# Nanobody variants against an Enterococcus YokE-like PH domain

The nanobody covers a surface of strands and loops, edged by helical residues, on a YokE-like PH domain-containing protein from Enterococcus. Leucine, isoleucine, phenylalanine and proline make much of this surface hydrophobic, while several of its loops carry acidic side chains.

Target sequence: MGFILQHEELKNYLKERNLLFGSDKIVYAQLPAENYAWLSITTKSIVILQVDMFGRLVKEGELVLNAEQTAFRFMENTFASYNFIAKENEKNEEFFIFKISKRILGNKQHKRDLEDLKQLYIKK

Starting nanobody sequence: QVQLVESGGGLVQAGGSLRLSCAASGFTDSLYQTWWYRQAPGKEREWVAAISSRSGRTWYADSVKGRFTISRDNAKNTVYLQMNSLKPEDTAVYYCNVNVLLDDDDYDNYWGQGTQVTVSA

Computed backbone of the complex, before any changes:
């Protein structure tokens, strides 16, 4: 176990917390405050898993967002990253912005899950 | 120009209360989120609470649920963190952080300078 968590470890934590739903796509992201987190994204929720400076999960530090009735958009920020934007569908009263690198050294599943998320939301 | 000014920090005995303020200026008709973070000496910065500007929806870290309440006064462009039942473990510099949507695909991020909270046994 290095400083970059693997999806198996992330899914085990999510299961322990009763936050794993089987369709989860898990990506590493930077929040606007320049801190980092793992996102587990389903059609119903976004779970934000806080990490410490060594890349370890902050126990019981997760935040759960309702993703139902939310429009998601990927916007290319640079050649190396996307902005992932979650907006409310009908009133535009709330949104969340995450910066997601196209690849993460040491975690190839991140790229695969990111591509799956893009297929679900960009083409729609 | 956007500026954030925190206030309300200080020294308080365990079990006491403080209310922090984050006054924002330079915003016009913008959609934003305000987050409170804290950083104790020698520790990583951690989020504590957040509130959305229009929906008023709030989020809390488990360590502060039931003790801290985030709220806002839109007329004053000010977000508050009411901190009750304070513990020595809550000792930290508290920062507000604001994320502002500029258009459909761009955003700005602003930090205040922080306010010290010290909780004595």
């Amino acid at each position: 176990m290095g400083f970059i968590l693997q999806h198996e470890e992330l899914k085990n934590y999510l299961k322990e917390r009763n936050l794993l739903f089987g369709s989860d796509k898990i990506v590493y992201a930077q929040l606007p405050a320049e801190n980092y987190a793992w996102l587990s994204i389903t059609t119903k929720s976004i779970v934000i898993l806080q990490v410490d400076m060594f890349g370890r999960l902050v126990k019981e530090g997760e935040l759960v967002l309702n993703a139902e009735q939310t429009a998601f958009r990927f916007m290319e920020n640079t050649f190396a990253s996307y902005n992932f934007i979650a907006k409310e569908n009908e009133k535009n009263e709330e949104f969340f912005i995450f910066k997601i690198s196209k690849r993460i050294l040491g975690n190839k599943q991140h790229k695969r899950d990111l591509e799956d998320l893009k297929q679900l939301y960009i083409k729609k | 120009q956007v500026q954030l000014v925190e206030s309300g920090g200080g020294l308080v005995q365990a079990g006491g209360s403080l209310r922090l303020s984050c006054a924002a200026s330079g915003f016009t008709d913008s959609l934003y989120q305000t987050w409170w973070y804290r950083q104790a000496p020698g520790k990583e910065r951690e989020w504590v609470a957040a509130i959305s500007s229009r929906s008023g929806r709030t989020w809390y870290a488990d360590s502060v649920k039931g003790r801290f309440t985030i709220s806002r006064d839109n007329a004053k462009n000010t977000v508050y963190l009411q901190m009750n039942s304070l513990k020595p473990e809550d000792t930290a510099v508290y920062y507000c952080n604001v994320n502002v949507l500029l258009d459909d695909d761009d955003y700005d991020n602003y930090w205040g300078q922080g306010t010290q909270v010290t909780v004595s046994a």

Every structure and binding outcome here is computed, not measured. Residues are numbered sequentially along each chain, without an antibody numbering scheme. Each variant is made from the best design so far, called the parent, and compared with it. All replacements are in the binder, whose three variable loops are CDR1, CDR2 and CDR3.

## W35L

W35L in CDR1 gives a poorer predicted binder. In the parent, W35 rests against target L63, whereas the variant cannot be placed reliably on the target. Leucine is still hydrophobic, so the size or flat shape of tryptophan probably matters. W35 stays.

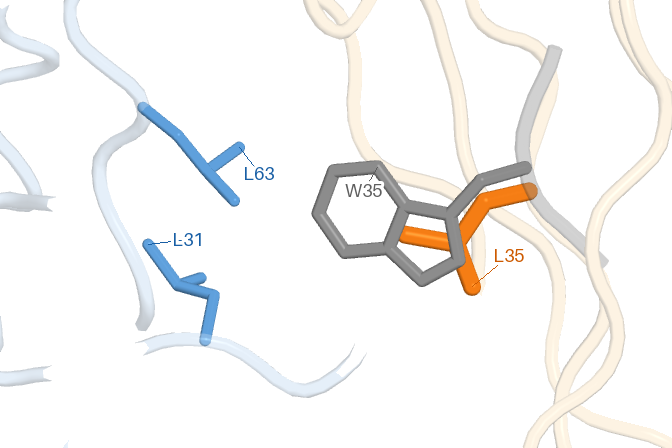
W35L near target L31 and L63, with the old side chain in gray, the new one in orange and target residues in blue. Only one of the repeated predictions is pictured each time, with dashes for its possible hydrogen bonds; the text goes by what most predictions agree on, which may be fewer bonds.

## N99G

With N99G in CDR3, the nanobody is a poorer predicted binder. N99 lies against target P32, and without it the binding position becomes uncertain. Glycine may leave a gap over the proline or loosen the base of the loop. The parent is unchanged.

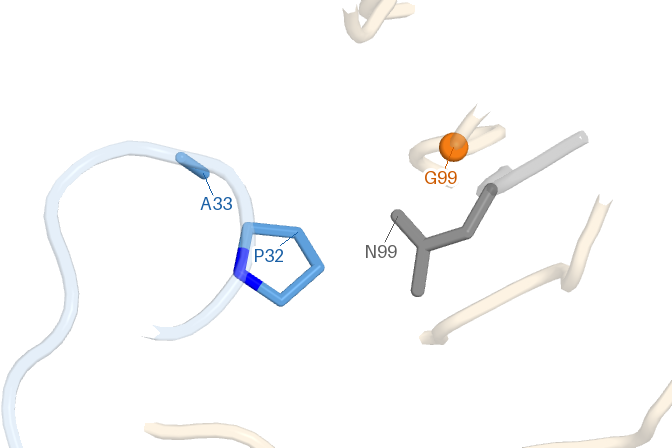
N99G beside target P32 and A33.

## S52G, N99I, D105R and D106S

Together, S52G, N99I, D105R and D106S make a better predicted binder. In CDR2, G52 gives up serine's hydrogen bond to target E94 and only grazes that residue. In CDR3, I99 keeps the contact with target P32, and R105 keeps both the packing against target M75 and the backbone hydrogen bond to target N83. S106 brushes target I97, where D106 has no lasting contact.

Isoleucine may suit the nonpolar proline ring, and removing two aspartates may help near an acidic surface, but the individual effects cannot be separated. All four replacements pass into the new parent.

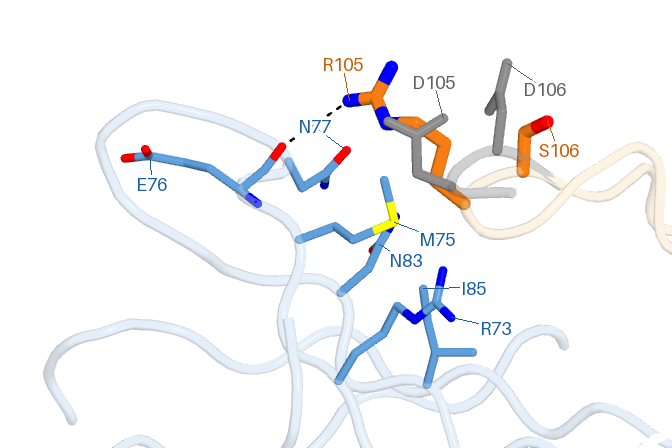
D105R and D106S with target R73, M75, E76, N83 and I85.

## R54H

The CDR2 replacement R54H yields a poorer predicted binder and is dropped. R54 only skims target N92, E93 and E94, while H54 makes a backbone hydrogen bond to target E94. Losing a positive charge beside these glutamates may cost more than the bond returns.

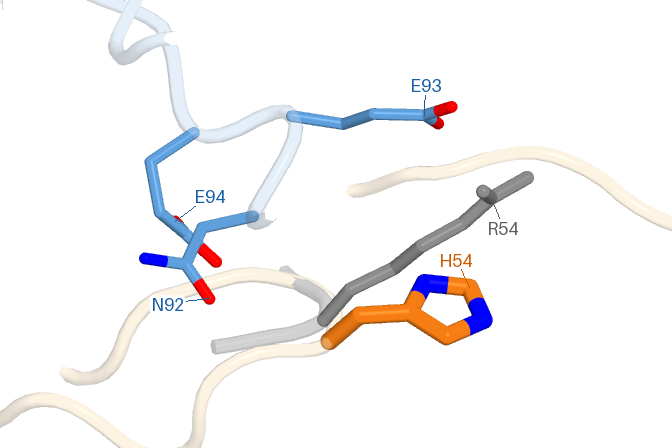
R54H beside target N92, E93 and E94.

## S30V, G52S, L102P and R105G

The variant carrying S30V, G52S, L102P and R105G is a far poorer predicted binder. G105 loses the packing against target M75 and the backbone bond to target N83, leaving faint contact with target M75 and I85. S52 hydrogen-bonds to the backbone of target E93, and binder R57 and W59 gain contacts with target E94.

Binder positions 30 (CDR1) and 102 (CDR3) have no persistent target contact before or after, although proline could reshape its loop. The changes in CDR3 may outweigh the gains in CDR2. The parent stays.

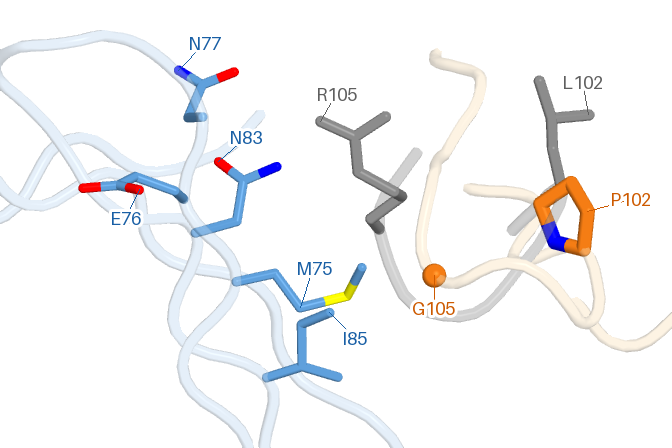
R105G and L102P with target M75, E76, N83 and I85.

## G52K, S53P, R54F and S106D

Combining G52K, S53P, R54F and S106D produces a much poorer predicted binder, with no dependable placement on the target. In the parent, the backbone of S53 hydrogen-bonds to target E94, while G52, R54 and S106 make only light contacts. Proline restricts the backbone and lacks an amide hydrogen, and lysine adds bulk next to it, so CDR2 may no longer fit. None of the four is kept.

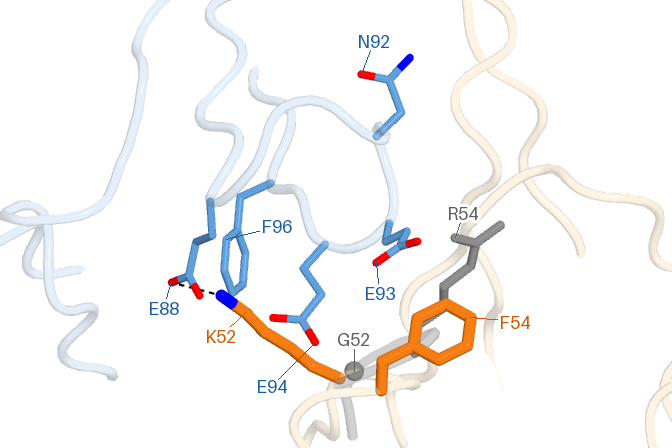
G52K and R54F near target E88, E93, E94 and F96.

## Y107R

Y107R alone makes a far poorer predicted binder. The parent's Y107, in CDR3, sits against target P32 and I97, and the variant has no well-defined bound position. An aromatic ring probably covers this nonpolar patch better than a flexible, charged side chain can. Y107 is retained.

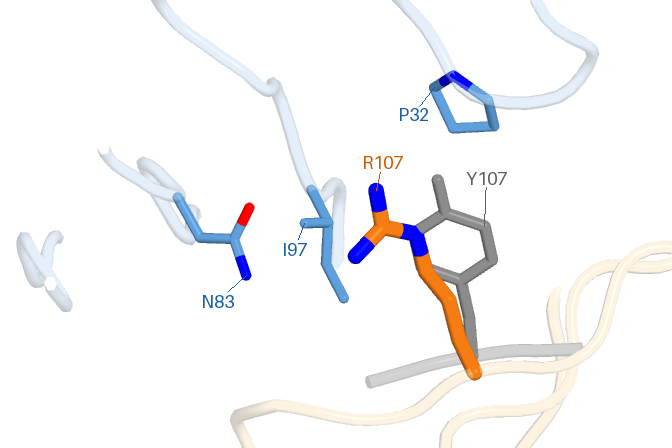
Y107R with target P32, N83 and I97.

## Q33W, S55Y, R57N and W59F

A much poorer predicted binder results from Q33W, S55Y, R57N and W59F. In the parent's CDR1, Q33 hydrogen-bonds to the backbone of target F95. In CDR2, S55 grazes target E88 and E94, R57 forms a salt bridge with target E88, and W59 covers target L65 and F96.

The modelled complex is too uncertain to show which contacts survive. Crowding, lost charge and a smaller ring could all contribute, and the set is discarded.

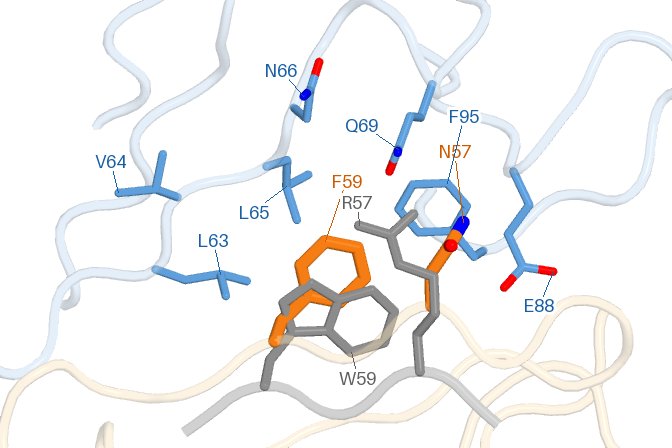
W59F and R57N near target L63, L65, Q69 and E88.

## L31G, G52S, R105G and S106D

With L31G, G52S, R105G and S106D, the variant is a poorer predicted binder and the parent stands. Binder position 31 in CDR1 trades a faint contact with target E93 for one with target F95. S52 hydrogen-bonds to target E94 and the backbone of target E93, and binder R57 settles against E94 too.

G105 keeps the backbone bond to target N83 but loses the packing against target M75, and position 106 shifts its light touch from target I97 to N83. The added hydrogen bonds apparently do not make up for the other changes.

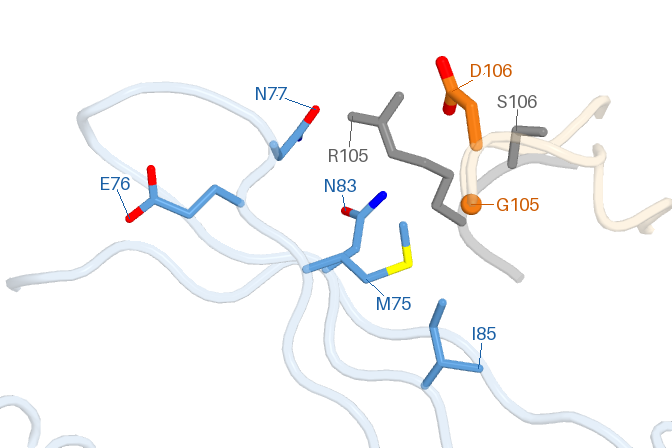
R105G and S106D with target M75, N77, N83 and I85.

## W35T

W35T leaves the nanobody a far poorer predicted binder and is not kept. The parent's tryptophan meets target L63, while the threonine variant finds no convincing position. Together with W35L, this suggests that the site needs a large hydrophobic side chain.

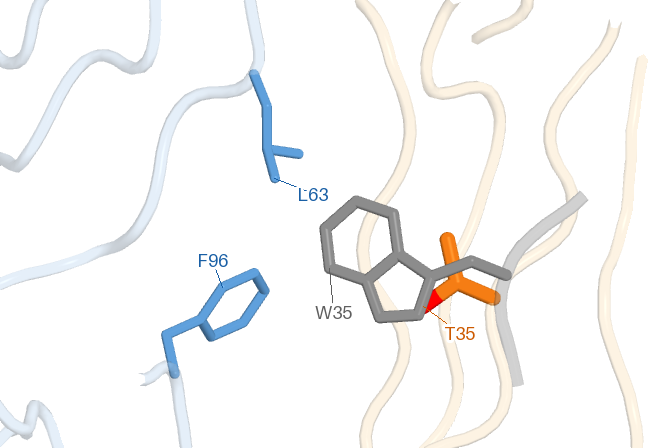
W35T beside target L63 and F96.

## R57K

The R57K variant is a poorer predicted binder. K57 preserves the salt bridge to target E88 and also packs against it, so the contacts do not explain the result. Arginine's broader charged group may offer more ways to bond, and it stays.

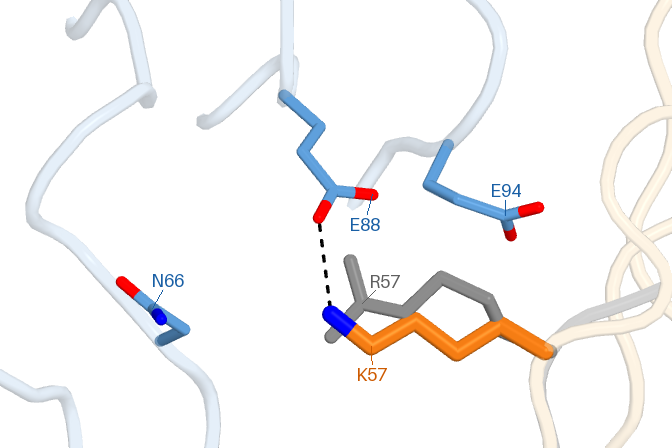
R57K with target N66, E88 and E94.

## D104G

D104G in CDR3 makes a far better predicted binder. D104 forms a salt bridge with target R73, whereas G104 merely brushes target I85 and F95. New contacts appear elsewhere: binder framework residue Y37 hydrogen-bonds to target N35, binder W59 hydrogen-bonds to the backbone of target V64, and binder L101 lies against target E94.

Glycine may let the loop bend so that the whole nanobody seats more closely, and shedding a negative charge may also help. A salt bridge can thus be worth giving up. This variant becomes the parent.

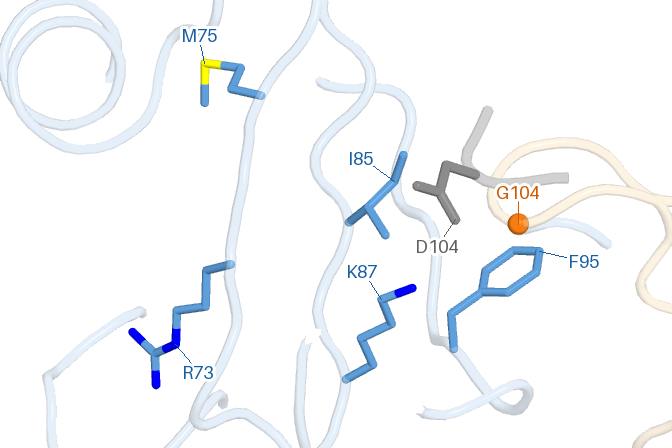
D104G near target R73, I85 and F95.

## L31M, L101V, G104N and N109H

The combination of L31M, L101V, G104N and N109H is a much poorer predicted binder, and its placement is unresolved. In the parent, binder L31 meets target E93, and L101 in CDR3 meets target E94 and F95. G104 touches the target only lightly, as does N109 near target P32 to E34. Valine may fall short of leucine's reach, or asparagine may restrict the loop. None is carried forward.

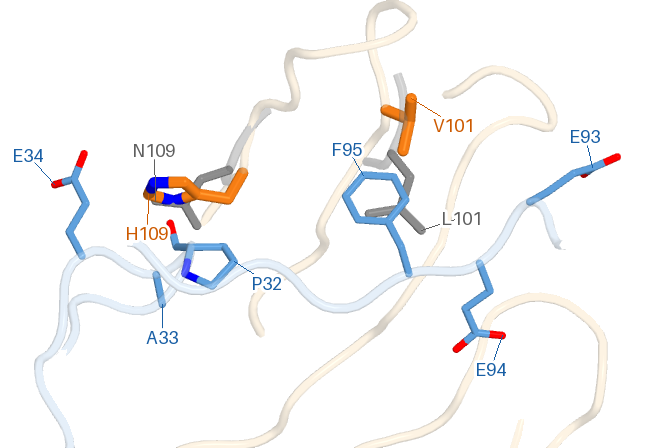
L101V and N109H, overlaid on the parent's pose, with target P32, A33, E94 and F95.

## S53T, S55N, I99L and L101Y

Introducing S53T, S55N, I99L and L101Y gives a far poorer predicted binder. The parent's S53 and S55 both hydrogen-bond to target E94, I99 rests on target P32, and L101 lies against target E94 and F95. No trustworthy arrangement emerges for the variant. Three larger side chains around target E94 could crowd it, though I99L may contribute as well. The parent is kept.

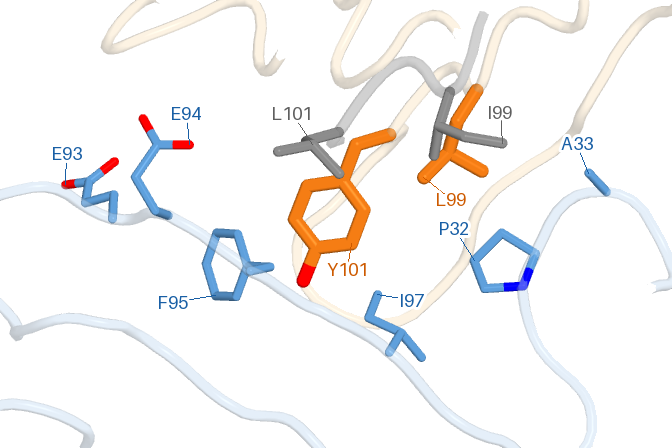
L101Y and I99L with target P32, E94, F95 and I97.

## Q33N, G52Y, R57Q and I99L

Q33N, G52Y, R57Q and I99L together yield a much poorer predicted binder, which is set aside. In the parent, Q33 bonds to the backbone of target F95 and contacts target F96, G52 grazes target E94, and I99 meets target P32. R57 now pairs with target E68 and leans on target Q69.

The variant cannot be positioned with confidence. A shorter amide at 33, added bulk at 52, lost charge at 57 and altered branching at 99 are all possible causes.

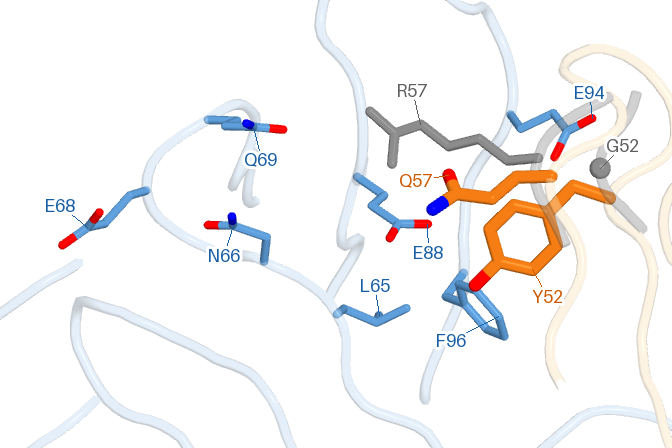
R57Q and G52Y near target E68, Q69, E94 and F96.

## Y107R in the G104 parent

Made in this parent, Y107R again gives a far poorer predicted binder. Y107 here contacts target K99 as well as P32 and I97, and arginine leaves the binding mode unclear. The repeat supports a need for the ring, and arginine might also be repelled by target K99. Tyrosine stays.

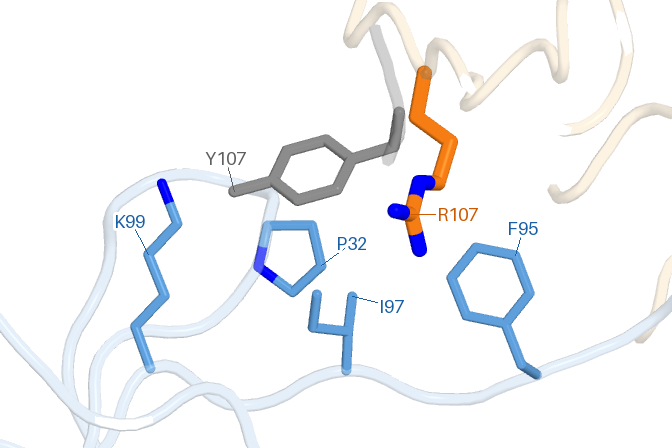
Y107R, overlaid on the parent's pose, with target P32, I97 and K99.

## W59Y, I99V, G104L and S106L

The nanobody with W59Y, I99V, G104L and S106L is a far poorer predicted binder. Y59 still covers target L65 and F96, but exchanges tryptophan's hydrogen bonds to target V64 and Q69 for one to target E94. V99 keeps target P32 and adds F95, L104 lies against target R73, M75 and I85, and L106 loses serine's faint contact with target F95.

Binder L31 and Q33 gain contacts around target E94 and F95, while binder Y37 and S53 lose their hydrogen bonds to target N35 and E94, respectively. The interface seems to shift, with new packing failing to replace the lost bonds. The variant is dropped.

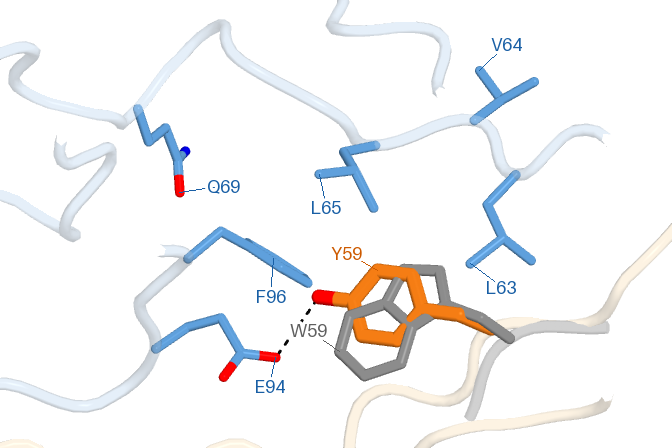
W59Y with target V64, L65, Q69, E94 and F96.

## G52S, S55E, G104K and Y107R

G52S, S55E, G104K and Y107R make a much poorer predicted binder, with no reliable bound structure. In the parent, G52 and G104 make slight contacts, S55 hydrogen-bonds to target E94, and Y107 covers target P32, I97 and K99. Y107R is very damaging alone and could suffice here, while E55 may also repel target E94. The parent stays.

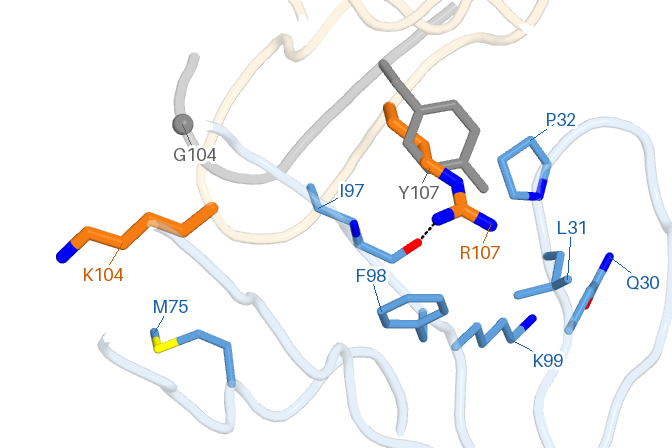
Y107R and G104K near target P32, M75, I97 and K99.

## The design with S52G, N99I, D104G, D105R and D106S

The best design overall is the D104G variant, which also inherits S52G, N99I, D105R and D106S. It is a far better predicted binder than the starting nanobody, although confidence in its modelled interface is only moderate.

Final sequence: QVQLVESGGGLVQAGGSLRLSCAASGFTDSLYQTWWYRQAPGKEREWVAAIGSRSGRTWYADSVKGRFTISRDNAKNTVYLQMNSLKPEDTAVYYCNVIVLLDGRSYDNYWGQGTQVTVSA

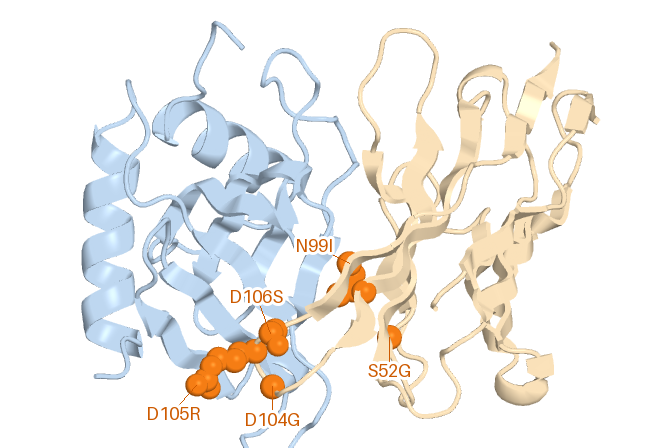
The whole final complex, with the target in pale blue, the binder in pale orange and side chains that differ from the start as orange spheres.

## What this target wants from a binder

The predictions favor large aromatic side chains over the target's hydrophobic patches. Single replacements give the clearest support for binder W35 against target L63 and binder Y107 against target P32 and I97. Binder W59 on target L65 and F96, I99 on target P32, and L101 on target F95 extend this nonpolar cover, though these residues change only in combinations. The binder's framework also contributes, without being varied: W47 lies against target L31, I48, Q50 and L63, and Y37 bonds to target N35.

At the acidic edge, the models favor arginines and small hydrogen-bonding residues. Binder R54 pairs with target E93, R57 with target E68 and R105 with target E76, while binder S53 and S55 bond to target E94. Nearby, binder Q33 reaches the backbone of target F95. Glycine is favored over aspartate at binder position 104, even at the cost of a salt bridge.

The predictions argue against shrinking binder W35, removing the side chain at 99, putting arginine at 107, or exchanging R54 for histidine or R57 for lysine. More tentatively, since the evidence comes from combined replacements, they also disfavor added bulk at binder positions 52, 53, 55 and 104.